# Designing a minibinder for the ADP-ribose pyrophosphatase YjhB

Our target is YjhB, a bacterial ADP-ribose pyrophosphatase of the NUDIX family.

Target sequence: MTDLEKKIGEIKVGYPDCCYQVGKNWFRYRAAAIIIEDGCMLAVTNPTSPHYYSVGGGVNMNEKSEDCVVREVLEETGAAYEVDRLAVVCENLFLGKEDSLDGFNCHVLEFYYLMKSRGSKDVHSESYGWNNAKEELVWIPIEKLPETNIKPEFLKTRIPEILKNCSVLHIVNDER

Starting binder: RDFSDFPFTKREHRFLRRVERGLGIDVDALLPDLARFLRDAGFDDNAPPSDRRYQRFVRLTFEFLYRLAR

A model of the two together, with the target as the first chain:
């Protein structure tokens, strides 16, 4: 076995993804981060997305969603964040209108974790999304969120409430 | 970076980064040949992200890499 063949065999694949398709129905289990530094929320954008969204990604099989959000934040921002608490469980239902999801009934179960502040906005993206779109990180002042095209809609207005109260919000976002 | 005209998913990008780091190679230089290999194998690059798509992508990418190594 060559040294190259041995190295290929050592590449980690990871666990299966909690993301499934049955006909025109599409499901994803997603963990997302609410990251606040200096009165601003960290958001993501890319050329193929019509809106801003939170840092996050798909939960792997056999992975706790709390571990997933830590992993995704590190991958997407280069920074190690710790979880403060679960803030929101969101049932996000929408009709796919873009890219490979066009015409799909999309059903996303989303866990939003409030992350402990690091005291710094020093983050850097090396992440690429669907169809090679470079993901960009943006710090959005909390008071500007209502005017921002950010999804899901609760991110526009509920951040002050989330920061003030420790109760977990249950939100159903049905945009079908 | 130039990913050819192949529409990789986010998870596929992360796998390719692991290949690049694990092998100490410039993966971008291989992408045209990999894209051709995937298409020749009948990979559905219009399918939405899913575990089934990812597992097939990984398997075919390993097959491609082992052929290069031999």
């Amino acid at each position: 076995m060559t040294d190259l063949e041995k190295k290929i065999g050592e590449i980690k694949v990871g666990y299966p993804d909690c993301c499934y398709q049955v006909g025109k129905n599409w499901f994803r289990y997603r963990a997302a981060a609410i990251i606040i530094e200096d009165g601003c929320m960290l958001a993501v954008t890319n050329p193929t997305s019509p809106h801003y969204y939170s840092v996050g990604g798909g939960v792997n099989m056999n992975e706790k969603s709390e571990d997933c959000v830590v992993r995704e934040v590190l991958e997407e921002t280069g920074a190690a964040y710790e979880v403060d608490r679960l803030a929101v469980v969101c049932e996000n239902l929408f009709l796919g209108k873009e890219d490979s999801l066009d015409g799909f009934n999309c059903h996303v179960l989303e866990f939003y974790y409030l992350m402990k502040s690091r005291g710094s906005k020093d983050v850097h993206s090396e992440s690429y999304g669907w169809n090679n779109a470079k993901e960009e990180l943006v710090w959005i002042p909390i008071e500007k969120l209502p005017e921002t095209n950010i999804k899901p809609e609760f991110l526009k207005t509920r951040i002050p409430e989330i920061l003030k109260n420790c109760s977990v919000l249950h939100i159903v976002n049905d945009e079908r | 970076r130039d990913f050819s005209d192949f529409p990789f998913t986010k998870r596929e990008h992360r796998f390719l980064r692991r290949v690049e780091r694990g092998l100490g190679i410039d993966v971008d230089a291989l992408l045209p040949d990999l894209a051709r290999f995937l298409r020749d194998a009948g990979f559905d690059d219009n399918a939405p992200p899913s575990d089934r798509r990812y597992q097939r992508f990984v398997r075919l990418t390993f097959e491609f890499l082992y052929r290069l190594a031999r």

Every structure and binding change we discuss is a computer prediction, not an observation.

## 1. H13R

We begin in the binder's first helix, where His13 rests against target Tyr128 and Asn132 and hydrogen-bonds to the latter. With arginine here, predicted engagement with the target fades sharply.

The variant has no reliable docked position. Perhaps, in these surroundings, a long charged side chain cannot replace the compact ring. The starting design remains the current lead.

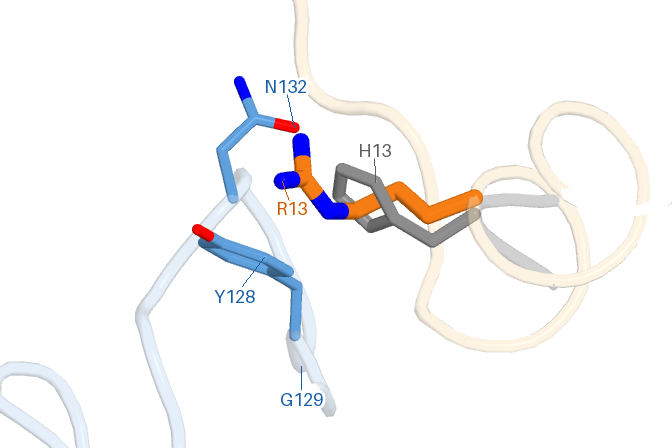
H13R, overlaid on the earlier design's pose near target Tyr128, Gly129 and Asn132, with the old side chain gray, the new one orange and target residues blue. In every panel, a dashed line is a polar contact in that particular model; the text follows the consensus of the predictions, so the two can differ.

## 2. F62K

Over in the binder's third helix, Phe62 lies against target Ile8, Ile11 and Val13. The computed binding call for F62K is a gain.

Lysine still touches Ile8 and adds a hydrogen bond to the backbone of Ile11, although binder Arg11 loses its bond to target Asn60. Why would lysine suit a greasy patch? Probably its carbon stem supplies packing while its tip reaches an exposed backbone carbonyl. This variant becomes the current lead.

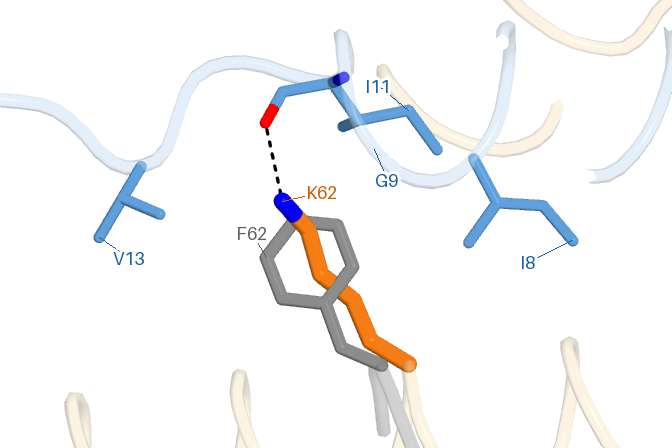
F62K beside target Ile8, Gly9, Ile11 and Val13.

## 3. A47N

Binder Ala47 sits in a loop and only grazes target Ser100. What we model here is A47N, and it appears to impair binding.

Asparagine merely brushes target Ser100 and Trp130. Meanwhile, binder Asp51 loses its packing on target Asp17 and its backbone bond to target Cys19, suggesting that the loop shifts. We leave this mutation behind.

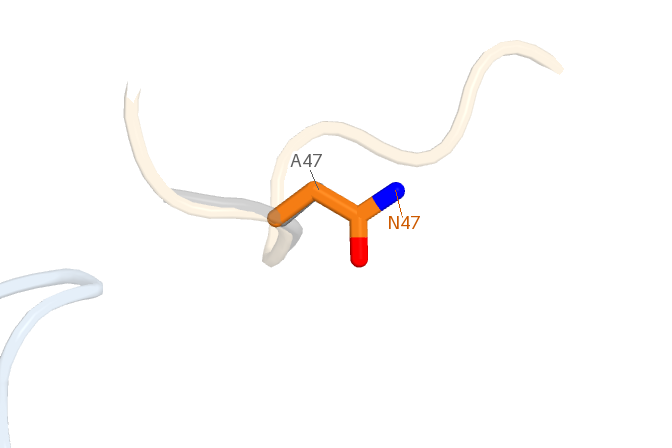
A47N, with no target residue close enough to be drawn.

## 4. F3N/K10R/L23I

Binder Phe3 contacts target Tyr128 and Asn132, Lys10 forms salt bridges with target Glu76 and Glu135, and Leu23 nestles against target Lys7, Ile8 and Ile11. With these mutations introduced, predicted affinity falls steeply.

No convincing complex emerges. K10R and L23I look conservative, but both change shape at the interface, and F3N removes a ring. We cannot separate their effects, and the current lead stands.

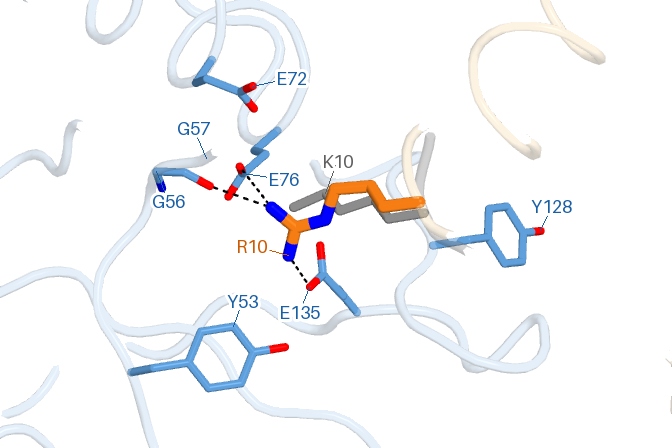
K10R among target residues including Gly56, Glu72, Glu76 and Glu135.

## 5. F3H/R11Y/H13Q/R14K

Binder Phe3 and His13 both touch target Tyr128 and Asn132. Arg11 pairs with target Asp17, and Arg14 with target Glu72, Glu75 and Glu76. This variant's predicted engagement weakens greatly.

Its placement is too uncertain to read contacts from. Disturbing so many polar partnerships at once may be the problem, and we keep none of these mutations.

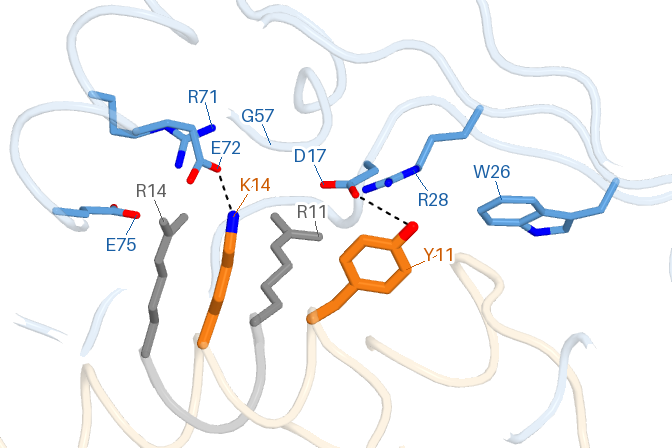
R14K and R11Y, with target residues including Asp17, Arg71, Glu72 and Glu75.

## 6. S50L

Back in the binder's loop, Ser50 makes only glancing contact with target Cys19 and Tyr20. For S50L, the modeled binding call is a loss.

Leucine does find packing, on target Gln21 and Trp26, but binder Pro48 loses those very partners. Binder Arg18 also gives up its bond to the backbone of target Lys12. The leucine seems to displace a useful neighbor, so the current lead is unchanged.

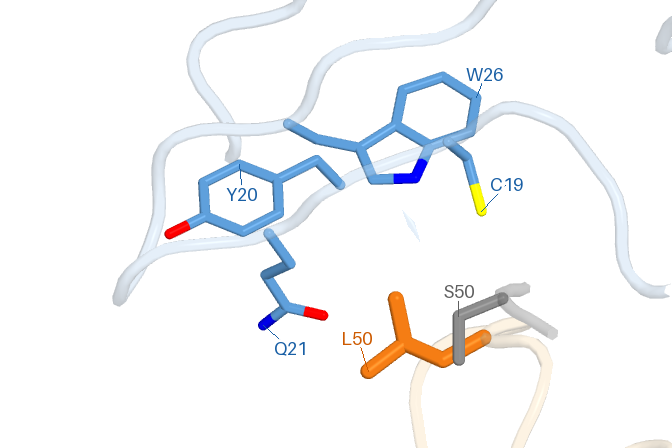
S50L near target Cys19, Tyr20, Gln21 and Trp26.

## 7. A47K/P48L/Y54S/L65T

Binder Ala47 skims target Ser100, while Pro48 fits against a patch including target Gln21, Trp26 and Phe104. Tyr54 packs and hydrogen-bonds at target Val13, and Leu65 meets target Ile8. Modeled together, these mutations appear to damage binding severely.

We get no dependable pose. Losing a rigid proline while shrinking two packing side chains plausibly costs too much, though no single culprit is established. We discard the variant.

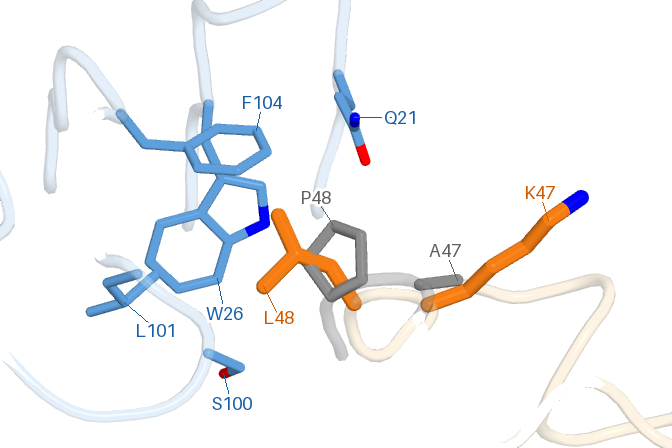
P48L and A47K near target Gln21, Trp26, Ser100, Leu101 and Phe104.

## 8. R11Q/S50T/Q55L

Binder Arg11 forms a salt bridge with target Asp17 and bonds to the backbone of target Tyr15. Ser50 hardly reaches target Cys19 and Tyr20, and Gln55 hardly reaches target Val13 and Pro16. With this trio in place, predicted affinity rises.

Gln11 hydrogen-bonds to both the side chain and backbone of Asp17. Thr50 settles against target Tyr20 and Gln21, and binder Gln11, Tyr54 and Leu55 all pack on Pro16. Closer packing may outweigh the lost salt bridge, but the credit belongs to the group. This is now the current lead.

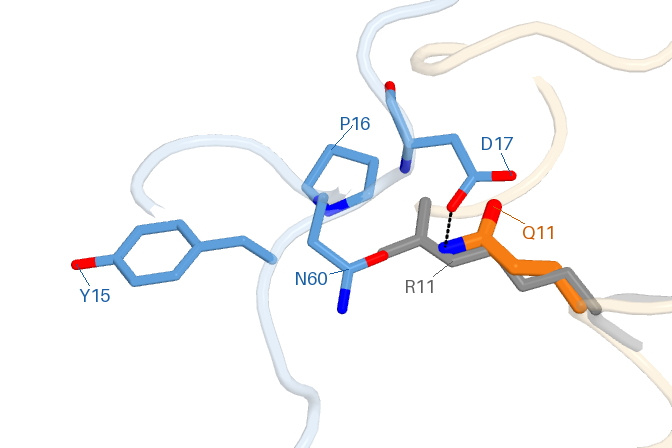
R11Q beside target Tyr15, Pro16, Asp17 and Asn60.

## 9. F3Y/H13R/D51A/V58A

Binder Phe3 and His13 contact target Tyr128 and Asn132. Asp51 touches target Pro16 and bonds backbone to backbone with target Cys19, while Val58 rests on target Val13. This variant's engagement is predicted to strengthen.

Both alanines preserve those contacts, and Tyr3 has no stable partner. Arg13 now lies against target Trp130 and Asn131, and binder Leu16 and Val27 also reach Trp130. Recall that H13R alone fared very poorly. Its new surroundings may let it fit differently, or the other mutations may compensate. We carry all four into the current lead.

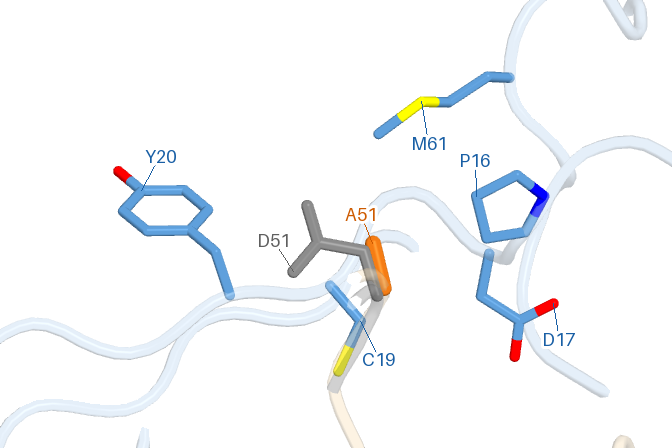
D51A near target Pro16, Asp17, Cys19, Tyr20 and Met61.

## 10. S4N/R14E/P48D/L65M

Binder Ser4 grazes target Asn132, and Arg14 pairs with target Glu72 and Glu75. Pro48 contacts target Gln21, Trp26 and Phe104, and Leu65 contacts target Ile8. The computed call for this combination is a large loss.

Asn4 and Met65 behave much like their predecessors. Glu14, however, puts negative charge beside the glutamates, Asp48 abandons most of the proline's packing, and the backbone bond to target Cys19 disappears. Repulsion and lost packing probably both contribute. The current lead stays.

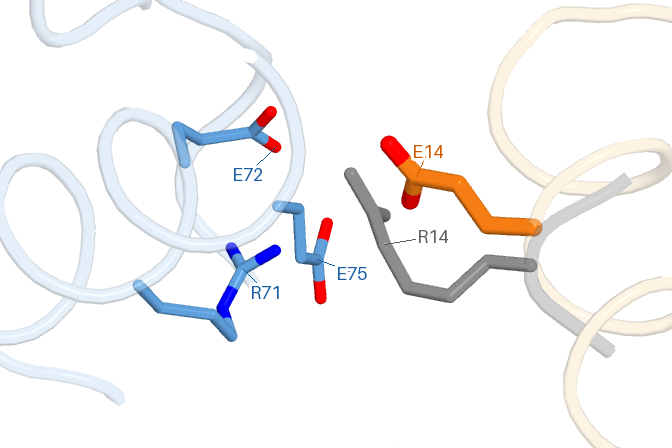
R14E facing target Arg71, Glu72 and Glu75.

## 11. D45E

Asp45, in a binder loop, has no lasting contact with the target. Here we model D45E, and it appears to leave binding essentially unaffected.

Glutamate finds no partner either, as we might expect from a small change away from the interface. We retain the aspartate.

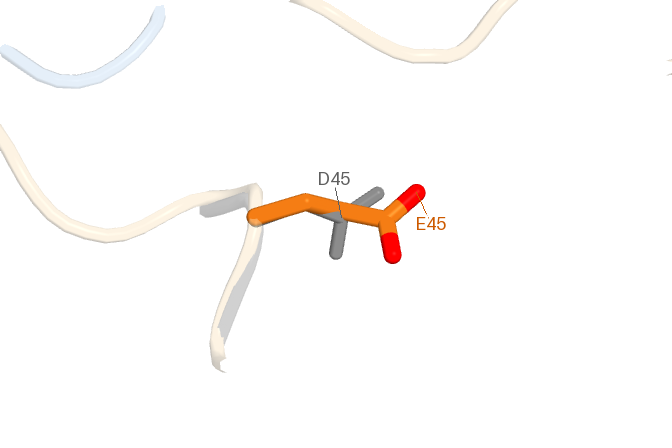
D45E, with no target residue near enough to appear.

## 12. R14Y/E20Q/L23P

Binder Arg14 pairs with target Glu72 and Glu75, Glu20 brushes target Trp130, and Leu23 lies on target Lys7, Ile8 and Ile11. With these mutations introduced, predicted affinity drops dramatically.

The binder has no trustworthy placement. Tyrosine cannot form salt bridges, and proline tends to break helices, so either could be responsible. The current lead holds.

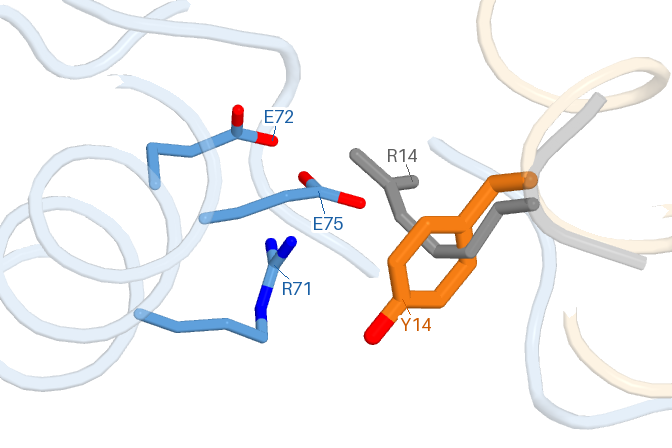
R14Y, overlaid on the earlier design's pose near target Arg71, Glu72 and Glu75.

## 13. Y54H

Binder Tyr54 packs against target Val13 and Pro16 and hydrogen-bonds to the Val13 backbone. The Y54H variant's predicted engagement fades.

Histidine keeps Pro16 but loses Val13 altogether. The shorter ring probably cannot span both, so we keep tyrosine.

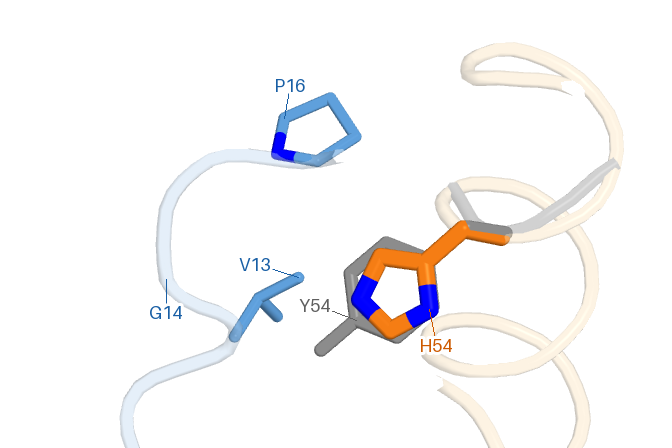
Y54H beside target Val13, Gly14 and Pro16.

## 14. R17V/A51S/L65I/R70Q

Binder Arg17 leans on target Tyr128, and Ala51 contacts target Pro16 and Cys19. Leu65 touches target Ile8, while Arg70 just reaches target Glu5. The modeled binding call is a heavy loss.

Ser51 adds a hydrogen bond to Cys19, and Ile65 and Gln70 keep similar contacts. But Val17 loses Tyr128, binder Val27 leaves target Trp130, and binder Lys62 loses its bond to target Gly9. These contacts do not fully explain so large a drop. We set the variant aside.

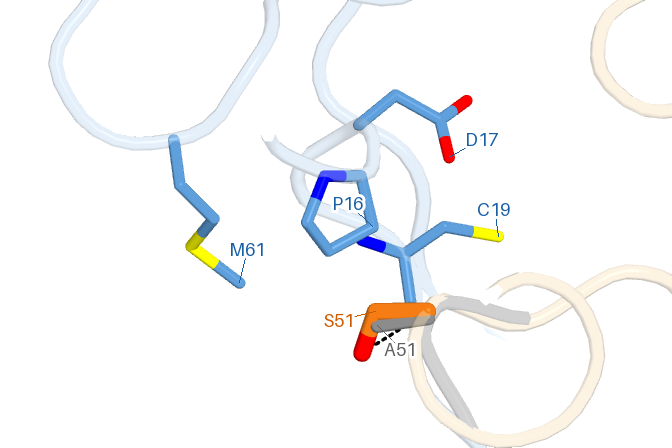
A51S near target Pro16, Asp17, Cys19 and Met61.

## 15. F8I/L16M/L23W/P48H

Binder Phe8 skims target Trp130 and Asn131, and Leu16 packs on Trp130. Leu23 meets target Lys7, Ile8 and Ile11, and Pro48 meets target Gln21, Trp26 and Phe104. In the model, this combination appears to impair binding profoundly.

No credible pose results. Bulky rings at positions 23 and 48 may crowd the interface, though neither is tested alone. We keep the current lead.

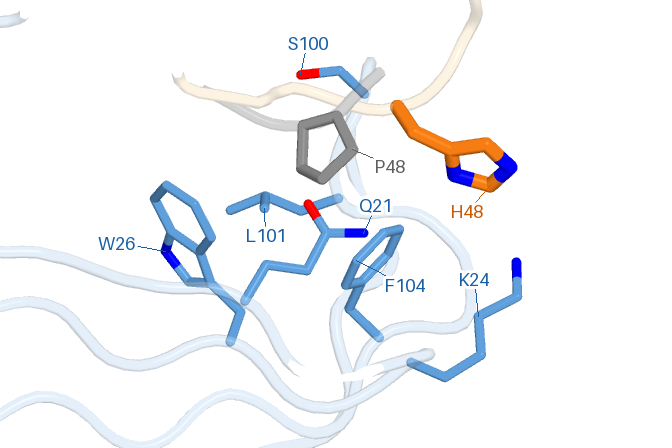
P48H near target residues including Gln21, Trp26 and Phe104.

## What this target wants

Our best design is variant 9, which carries F3Y/R11Q/H13R/S50T/D51A/Q55L/V58A/F62K. It is predicted to bind far better than the starting design, with a confidently modeled interface.

Its sequence: RDYSDFPFTKQERRFLRRVERGLGIDVDALLPDLARFLRDAGFDDNAPPTARRYLRFARLTKEFLYRLAR

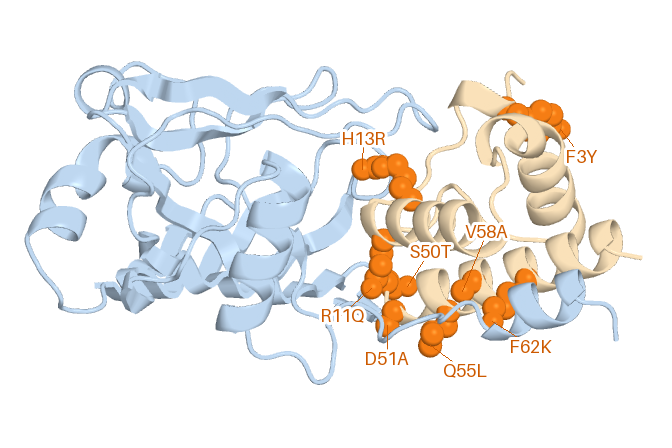
The whole final complex, with the target pale blue, the binder pale orange and side chains that differ from the start as orange spheres.

So what do the predictions favor? Along target Ile8, Ile11 and Val13, they favor nonpolar packing from binder Phe15, Val19, Leu23, Leu65 and Tyr66, together with side chains that also reach the target's backbone. Lys62 and Tyr54 are the best-supported examples, each tested by a single mutation.

At target Glu72, Glu75 and Glu76, they favor positive charge from binder Lys10 and Arg14. Around target Pro16 and Asp17, the preferred combination is a hydrogen-bonding Gln11, a small Ala51 and a nonpolar Leu55. Binder Pro48 and Thr50 cover the patch around target Gln21, while Arg13, Leu16 and Val27 gather on target Trp130. This evidence comes mostly from contacts and grouped mutations.

The predictions argue against asparagine at binder position 47, leucine at 50 and histidine at 54. Every variant replacing Arg14, Leu23 or Pro48 also fares much worse, though always with other mutations present. And Arg13 is favored only in combination, so judge each side chain together with its neighbors.